# Nanobody mutants against a Serratia DUF1801 domain-containing protein

The target is a DUF1801 domain-containing protein from Serratia.

Target sequence: MVQQVRRIAAACGNGVTESVKYGGIMFAHSQFFCGVFAYRHHVTVEFGHGYRLADSHNQLEGSGQYRRHIKLHSPAEVKSKHLADYIQQAYALTTG

Starting nanobody, numbered sequentially: EVQLVESGGGLVQAGGSLRLSCVASGITLSGNLTAWYRQPPGNERDWVATIYRRFINYADSVKGRFTVSRDNAKNTLYLQMNSLEPEDTATYYCWDSYRDIWGQGTLVTVSS

Co-folded model of the target and the binder:
Amino acid sequence: MVQQVRRIAAACGNGVTESVKYGGIMFAHSQFFCGVFAYRHHVTVEFGHGYRLADSHNQLEGSGQYRRHIKLHSPAEVKSKHLADYIQQAYALTTG
Amino acid sequence: EVQLVESGGGLVQAGGSLRLSCVASGITLSGNLTAWYRQPPGNERDWVATIYRRFINYADSVKGRFTVSRDNAKNTLYLQMNSLEPEDTATYYCWDSYRDIWGQGTLVTVSS
Repeated sequence: MVQQVRRIAAACGNGVTESVKYGGIMFAHSQFFCGVFAYRHHVTVEFGHGYRLADSHNQLEGSGQYRRHIKLHSPAEVKSKHLADYIQQAYALTTG
Repeated sequence: EVQLVESGGGLVQAGGSLRLSCVASGITLSGNLTAWYRQPPGNERDWVATIYRRFINYADSVKGRFTVSRDNAKNTLYLQMNSLEPEDTATYYCWDSYRDIWGQGTLVTVSS
């Protein structure tokens, strides 16, 4: 699952960089737009400015002012929770 | 079974053009984030182009020369490569994000 998320984030466009921070992989295009963190039984994708994402599929979790996340318990949830939509939106916010 | 099969590679002179195809079976490509990657000899696999719904993006090194498209009726992803340079020599792979699968690749060799 982590590698699948990495490839989705990297495929959003030019200039996506990865760094190992906070126990996970952070993705940036001029600024960080999401991170992926592996746990024993799930993977969490976090969006630092998740409040700005359109939650058209009601998959975002988190009650804080800025941060939202999506938990993935299986590879099938990448599609069923529409992960590519949220990652692409987060990337798009960095362009402009 | 889910498969992606690339074709259309070959030997071409610098300045030439090729069109690559990626035919999917067992999975419907429309609506999926799909991409082309390439692996130059002795190097890592590099991102080339992505198509996801109406979102299309290209690596800076190919922008303006390569065009990605998809024919949903044929369940096929295309990469039109124009103005080829020797640096474009690589094995080209298509990739589907939702199944995280790759094709076997098609070799493109650009001679000077």

All structures and effects on binding are computer predictions, not measurements.

## Y52W, R53L, F55Y and Y58F

This CDR2 mutant ranks worse than the starting nanobody, which remains the template. Trp52 keeps the contacts of Tyr52 except its hydrogen bond to target Asp85, and Leu53 gives up the salt bridge to the same residue. Tyr55 gains a hydrogen bond to the target's Cys12 backbone, while Phe58 retains the backbone bond to target Asn14. Leaving the aspartate without these partners may outweigh the gain.

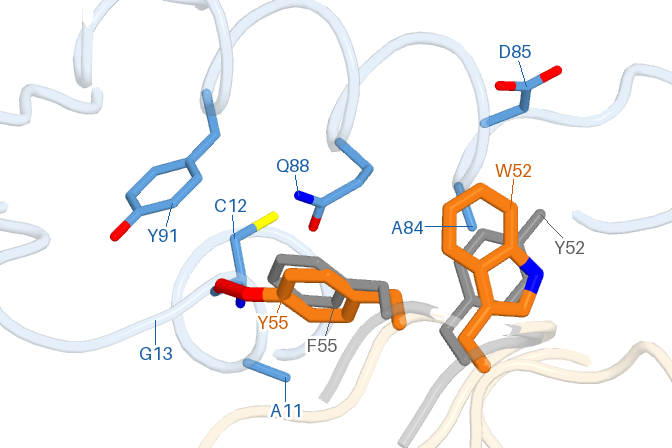
Y52W and F55Y near target Cys12, Asp85 and Gln88, with old side chains in gray, new ones in orange and target residues in blue. Throughout, dashed lines are the polar contacts of just the one model drawn; a bond that most other predictions lack is treated as absent in the text.

## Y52I and W95Y

The predicted effect of this pair is negative. Ile52 still lies against target Ala84, Asp85 and Gln88 but cannot hydrogen-bond through its side chain. In CDR3, Tyr95 keeps target Arg7 and loses Ile8, suggesting that the smaller ring covers this helix less well than tryptophan.

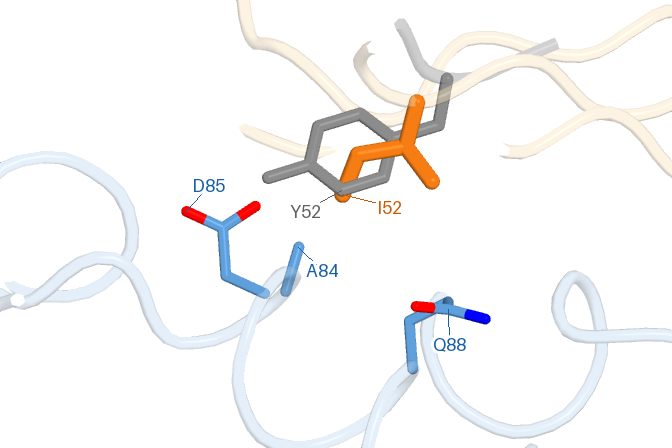
Y52I beside target Ala84, Asp85 and Gln88.

## Y52L and R53K

This mutant is predicted to bind more tightly and becomes the template. Leu52 rests against target Ala84 and Gln88, while Lys53 preserves the salt bridge to target Asp85. The tyrosine's hydrogen bond is lost again and so appears dispensable. No new contact explains the improvement.

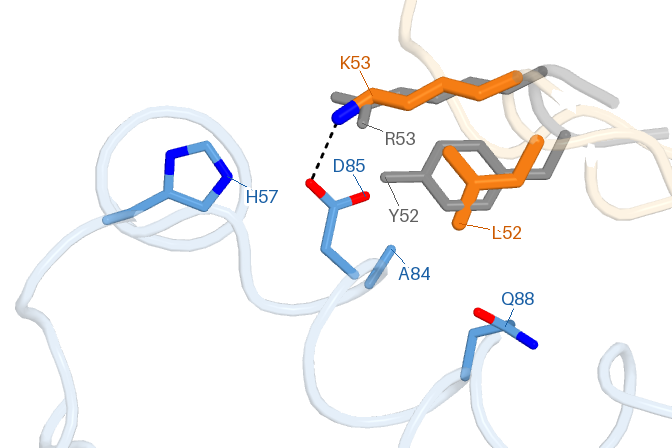
Y52L and R53K with target Ala84, Asp85 and Gln88.

## S30R, L33M, F55W and Y58L

Predicted affinity rises with these mutations, and all are carried forward. In CDR1, flexible Met33 reaches target Ile8 as well as Ala84, spanning hydrophobic side chains on separate helices. Trp55 keeps target Gln88 and trades Cys12 for Gln89, while binder Asn57 gains a hydrogen bond to Gln88. Arg30, like the serine before it, makes no lasting contact, and Leu58 keeps the backbone bond. The changes around positions 33 and 55 are plausible contributors, but neither is isolated.

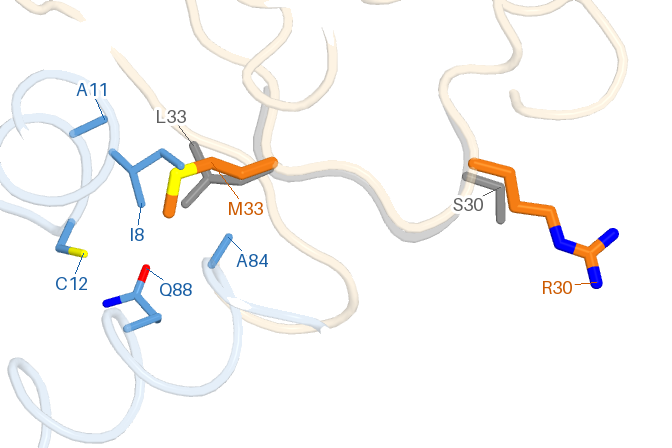
L33M and S30R, shown with target Ile8, Ala11 and Ala84.

## N32Q, W55T, N57Y and R99H

This combination ranks far worse than the template. Thr55 loses the tryptophan's contacts with target Gln88 and Gln89. Tyr57 leans against Gln88 but lacks the asparagine's hydrogen bonds to that residue and to the target's Cys12 backbone. Positions 32 and 99 have little contact before or after, so the CDR2 losses are the likelier cause.

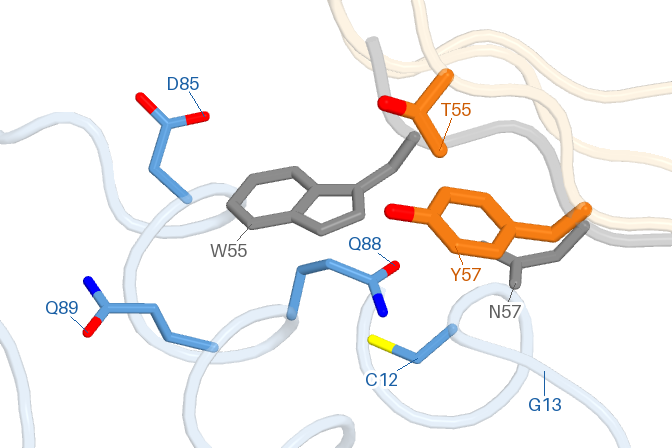
N57Y and W55T near target Cys12, Gln88 and Gln89.

## L52S and W55D

These CDR2 substitutions are computed to be unfavorable. Ser52 hydrogen-bonds to target Gln88 but leaves Ala84, and Asp55 only grazes Gln88. Binder Lys53 also loses its salt bridge, and binder Asn57 its bond to Gln88. Although Met33 of the binder makes additional contacts, small polar residues seem a poor replacement for the hydrophobic cover over this helix.

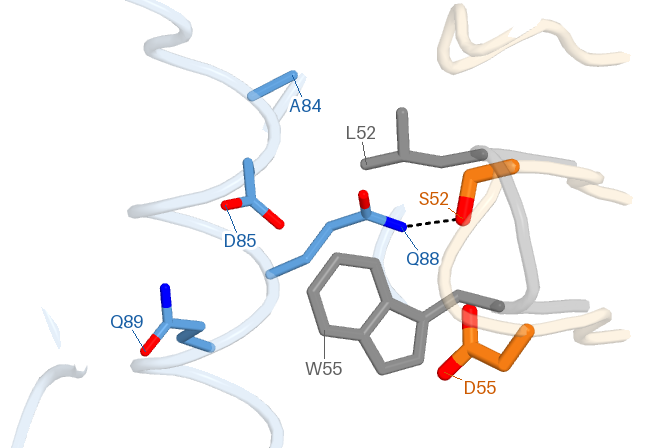
L52S and W55D with target Ala84, Gln88 and Gln89.

## Y98V

Y98V has a positive predicted effect and joins the template. Like tyrosine, valine at this CDR3 position bonds through the backbone to target Gln4 and contacts target Lys79, so the ring is unnecessary for either interaction. Binder Thr28 gains a backbone hydrogen bond to Lys79, perhaps because the smaller side chain lets CDR1 settle closer.

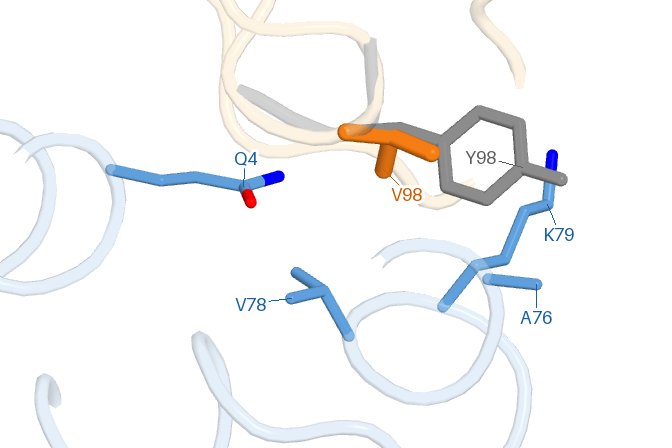
Y98V beside target Gln4, Val78 and Lys79.

## N32K, N57M, L58F and D100H

Predicted affinity falls sharply for this mutant, and its position on the target cannot be modelled reliably. In the template, Asn32 hydrogen-bonds to target Lys79, Asn57 to target Cys12 and Gln88, and Asp100 pairs with target Arg7. The mutations replace all these side chains and may put like charges together at Lys79, but their individual effects are unknown.

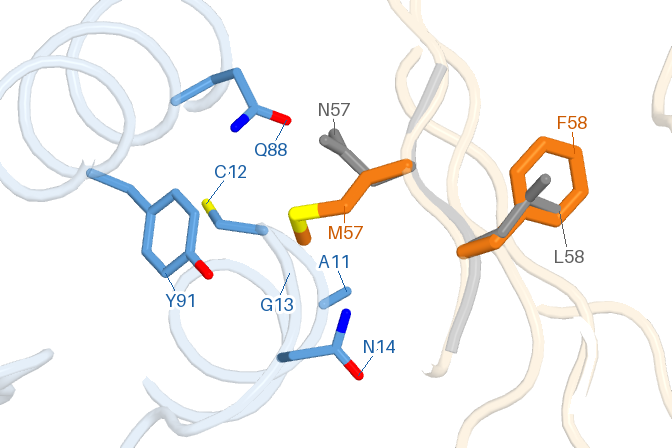
N57M and L58F overlaid on the template's pose, near target Cys12, Asn14 and Gln88.

## N32D, M33F, W55N and A59L

This mutant is predicted to bind much more weakly. Asp32 turns the hydrogen bond with target Lys79 into a salt bridge, and Phe33 adds contacts with target Ala11 and Cys12. However, Asn55 keeps only Gln88 of the target's Gln88, Gln89 and Ala92 patch, and binder Asn57 loses its bond to Gln88. Position 59 stays marginal. The loss of tryptophan, or crowding by the rigid ring at 33, could be responsible.

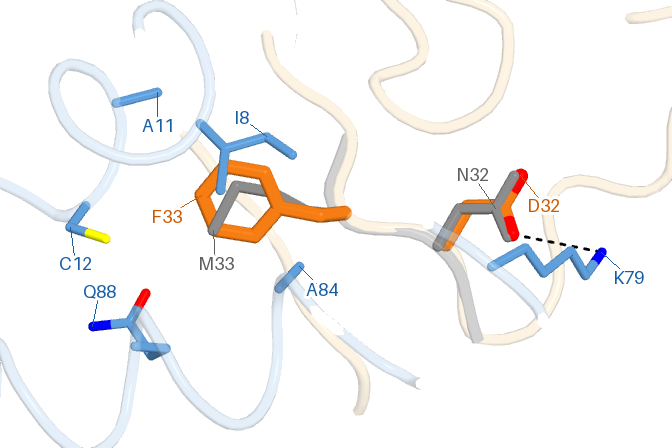
M33F and N32D with target Ile8, Ala11, Cys12 and Lys79.

## W55Y and V98W

With these aromatic substitutions, the nanobody ranks worse. Tyr55 reaches target Gln88 but no longer Gln89 or Ala92, whereas Trp98 only reproduces the contacts of valine. Reduced coverage of the helix is the visible difference, though bulk at 98 may also matter.

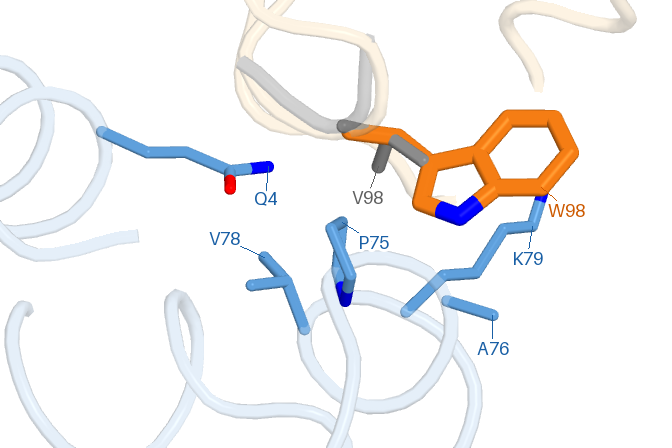
V98W near target Gln4, Val78 and Lys79.

## N32R and M33Y

This CDR1 pair is computed to be strongly unfavorable. Arg32 replaces a hydrogen bond to target Lys79 with a nearby positive charge. Tyr33 adds hydrogen bonds to the target backbone at Ile8, Ala11 and Cys12, but binder Thr28 and Asn57 lose their bonds to Lys79 and Gln88, respectively. Charge repulsion and displacement by the ring are both plausible explanations.

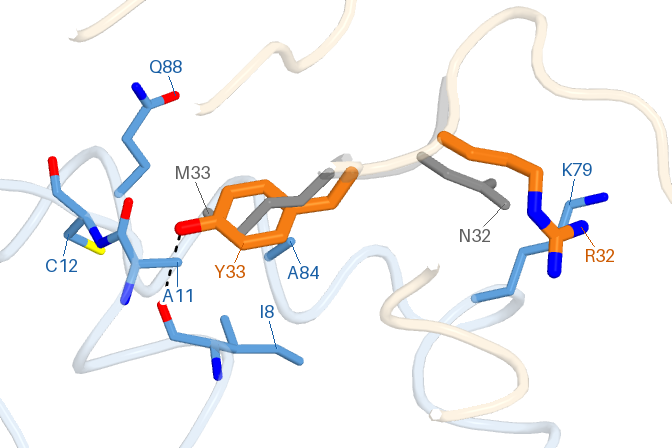
M33Y and N32R with target Ile8, Ala11, Cys12 and Lys79.

## N32Q, K53H, N57I and S97W

The predicted effect here is strongly negative, and the binding arrangement is too uncertain to assign contacts. Ile57 lacks the amide that bonds to target Cys12 and Gln88, and the mostly neutral His53 is a poorer partner than lysine for target Asp85. Trp97 may also be too large for the serine's place beside target Gln4 and Ile8.

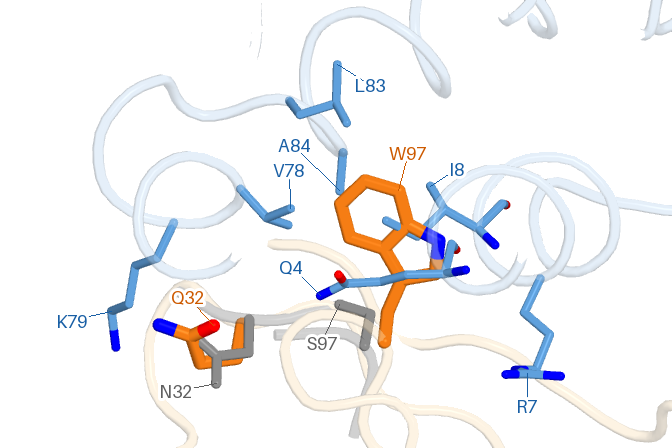
S97W and N32Q superimposed on the template's pose, with target Gln4, Ile8 and Lys79.

## R30S, N32D, K53Y and R99A

Predicted affinity falls with this set. Asp32 again forms a salt bridge to target Lys79, but Tyr53 loses the one to target Asp85 and merely brushes that residue and His82. Both arginines make only slight contact in the template. The new ion pair apparently fails to compensate for the other changes.

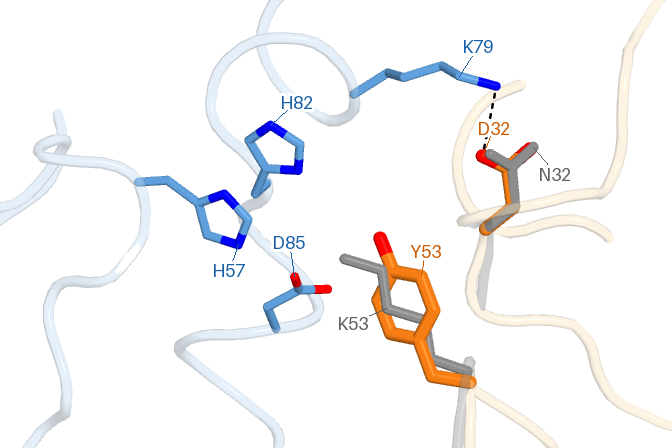
K53Y and N32D near target Lys79, His82 and Asp85.

## D100L

This single CDR3 mutation ranks far worse. Leu100 lies against target Gln3, Gln4 and Arg7, but the aspartate's salt bridge to Arg7 is gone. Because nothing else is mutated, the result suggests that this polar site needs a complementary charge more than extra hydrophobic contact.

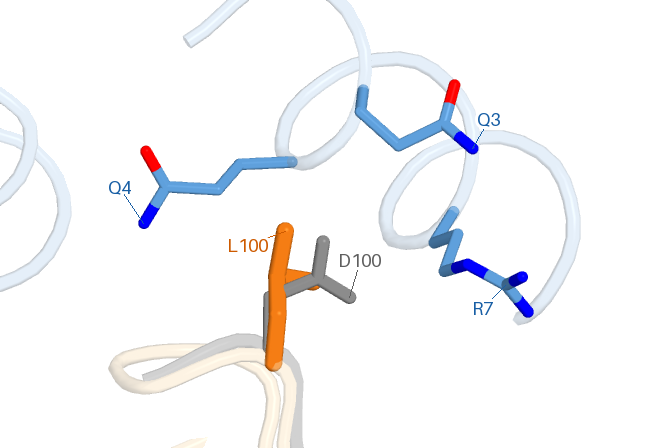
D100L beside target Gln3, Gln4 and Arg7.

## T28R, L52E, N57F and S97D

The mutant is predicted to bind far more weakly, with no dependable model of the complex. Judging from the template, Arg28 would bring a positive charge near target Lys79, and Glu52 a negative one near target Ala84 and Asp85. Phe57 removes the asparagine's amide, and Asp97 would place a charge against the hydrophobic target Ile8. Any of these could contribute.

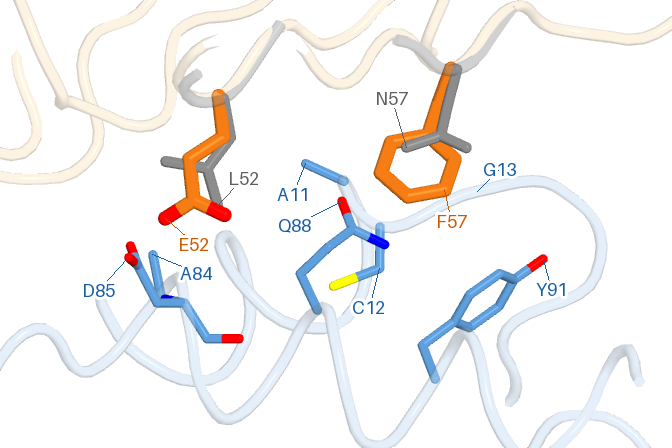
N57F and L52E placed on the template's pose, near target Cys12, Asp85 and Gln88.

## G31D and R54S

Predicted affinity is essentially unchanged, and the template is retained. Gly31 has only slight contact with target Asp85, while Asp31, Arg54 and Ser54 have no persistent partner. Binder Thr28 loses its backbone bond to target Lys79 at no evident cost, which cautions against crediting that bond for the Y98V result.

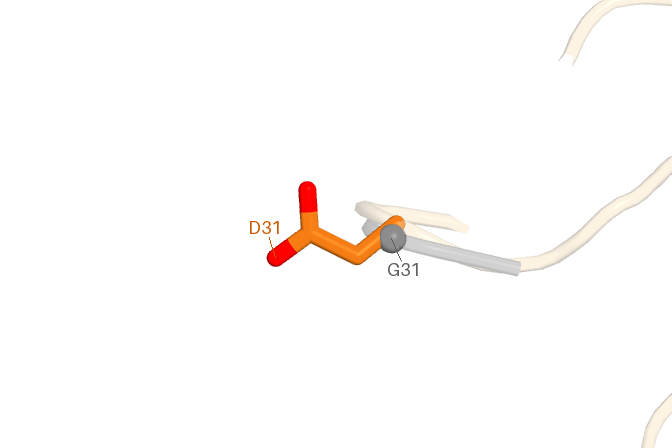
G31D, with no target residue close enough to be drawn.

## The resulting design

The best design carries S30R, L33M, Y52L, R53K, F55W, Y58L and Y98V. It ranks far better than the starting nanobody, and its interface is predicted with confidence.

Final sequence: EVQLVESGGGLVQAGGSLRLSCVASGITLRGNMTAWYRQPPGNERDWVATILKRWINLADSVKGRFTVSRDNAKNTLYLQMNSLEPEDTATYYCWDSVRDIWGQGTLVTVSS

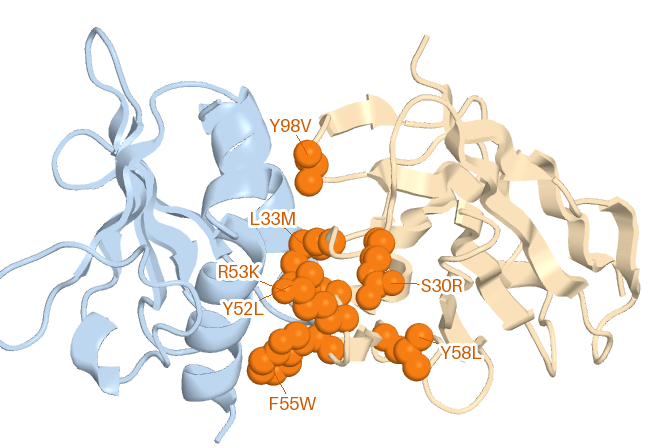
The whole final complex, with the target in pale blue, the binder in pale orange and side chains that differ from the start as orange spheres.

## What the target favors

The predictions favor a binder that covers the target's helices with hydrophobic side chains and pairs with the charges beside them. Binder Met33 spans target Ile8 and Ala84, Leu52 covers Ala84 and Gln88, and Trp55 extends over Gln88, Gln89 and Ala92. Binder Trp95 lies on target Arg7, Ile8 and Ala11, and a compact valine is preferred to tyrosine at 98. An acid at binder position 100, facing target Arg7, has the most direct support, and a base at 53 suits target Asp85.

Small amides appear to suit binder positions 32 and 57, which hydrogen-bond to target Lys79 and to Cys12 and Gln88, respectively. Every mutant replacing Asn57 ranks far worse, although none changes it alone. Binder Trp47, Thr50 and Asp60 contact the target's Ala11 to Asn14 stretch throughout the final model but remain untested.

The predictions argue against losing the salt bridges to target Arg7 or Asp85, shrinking binder Trp55, placing a ring at binder position 33 or setting a positive charge beside target Lys79. Most of these inferences come from combined mutations, and they show that added contacts alone do not ensure tighter predicted binding.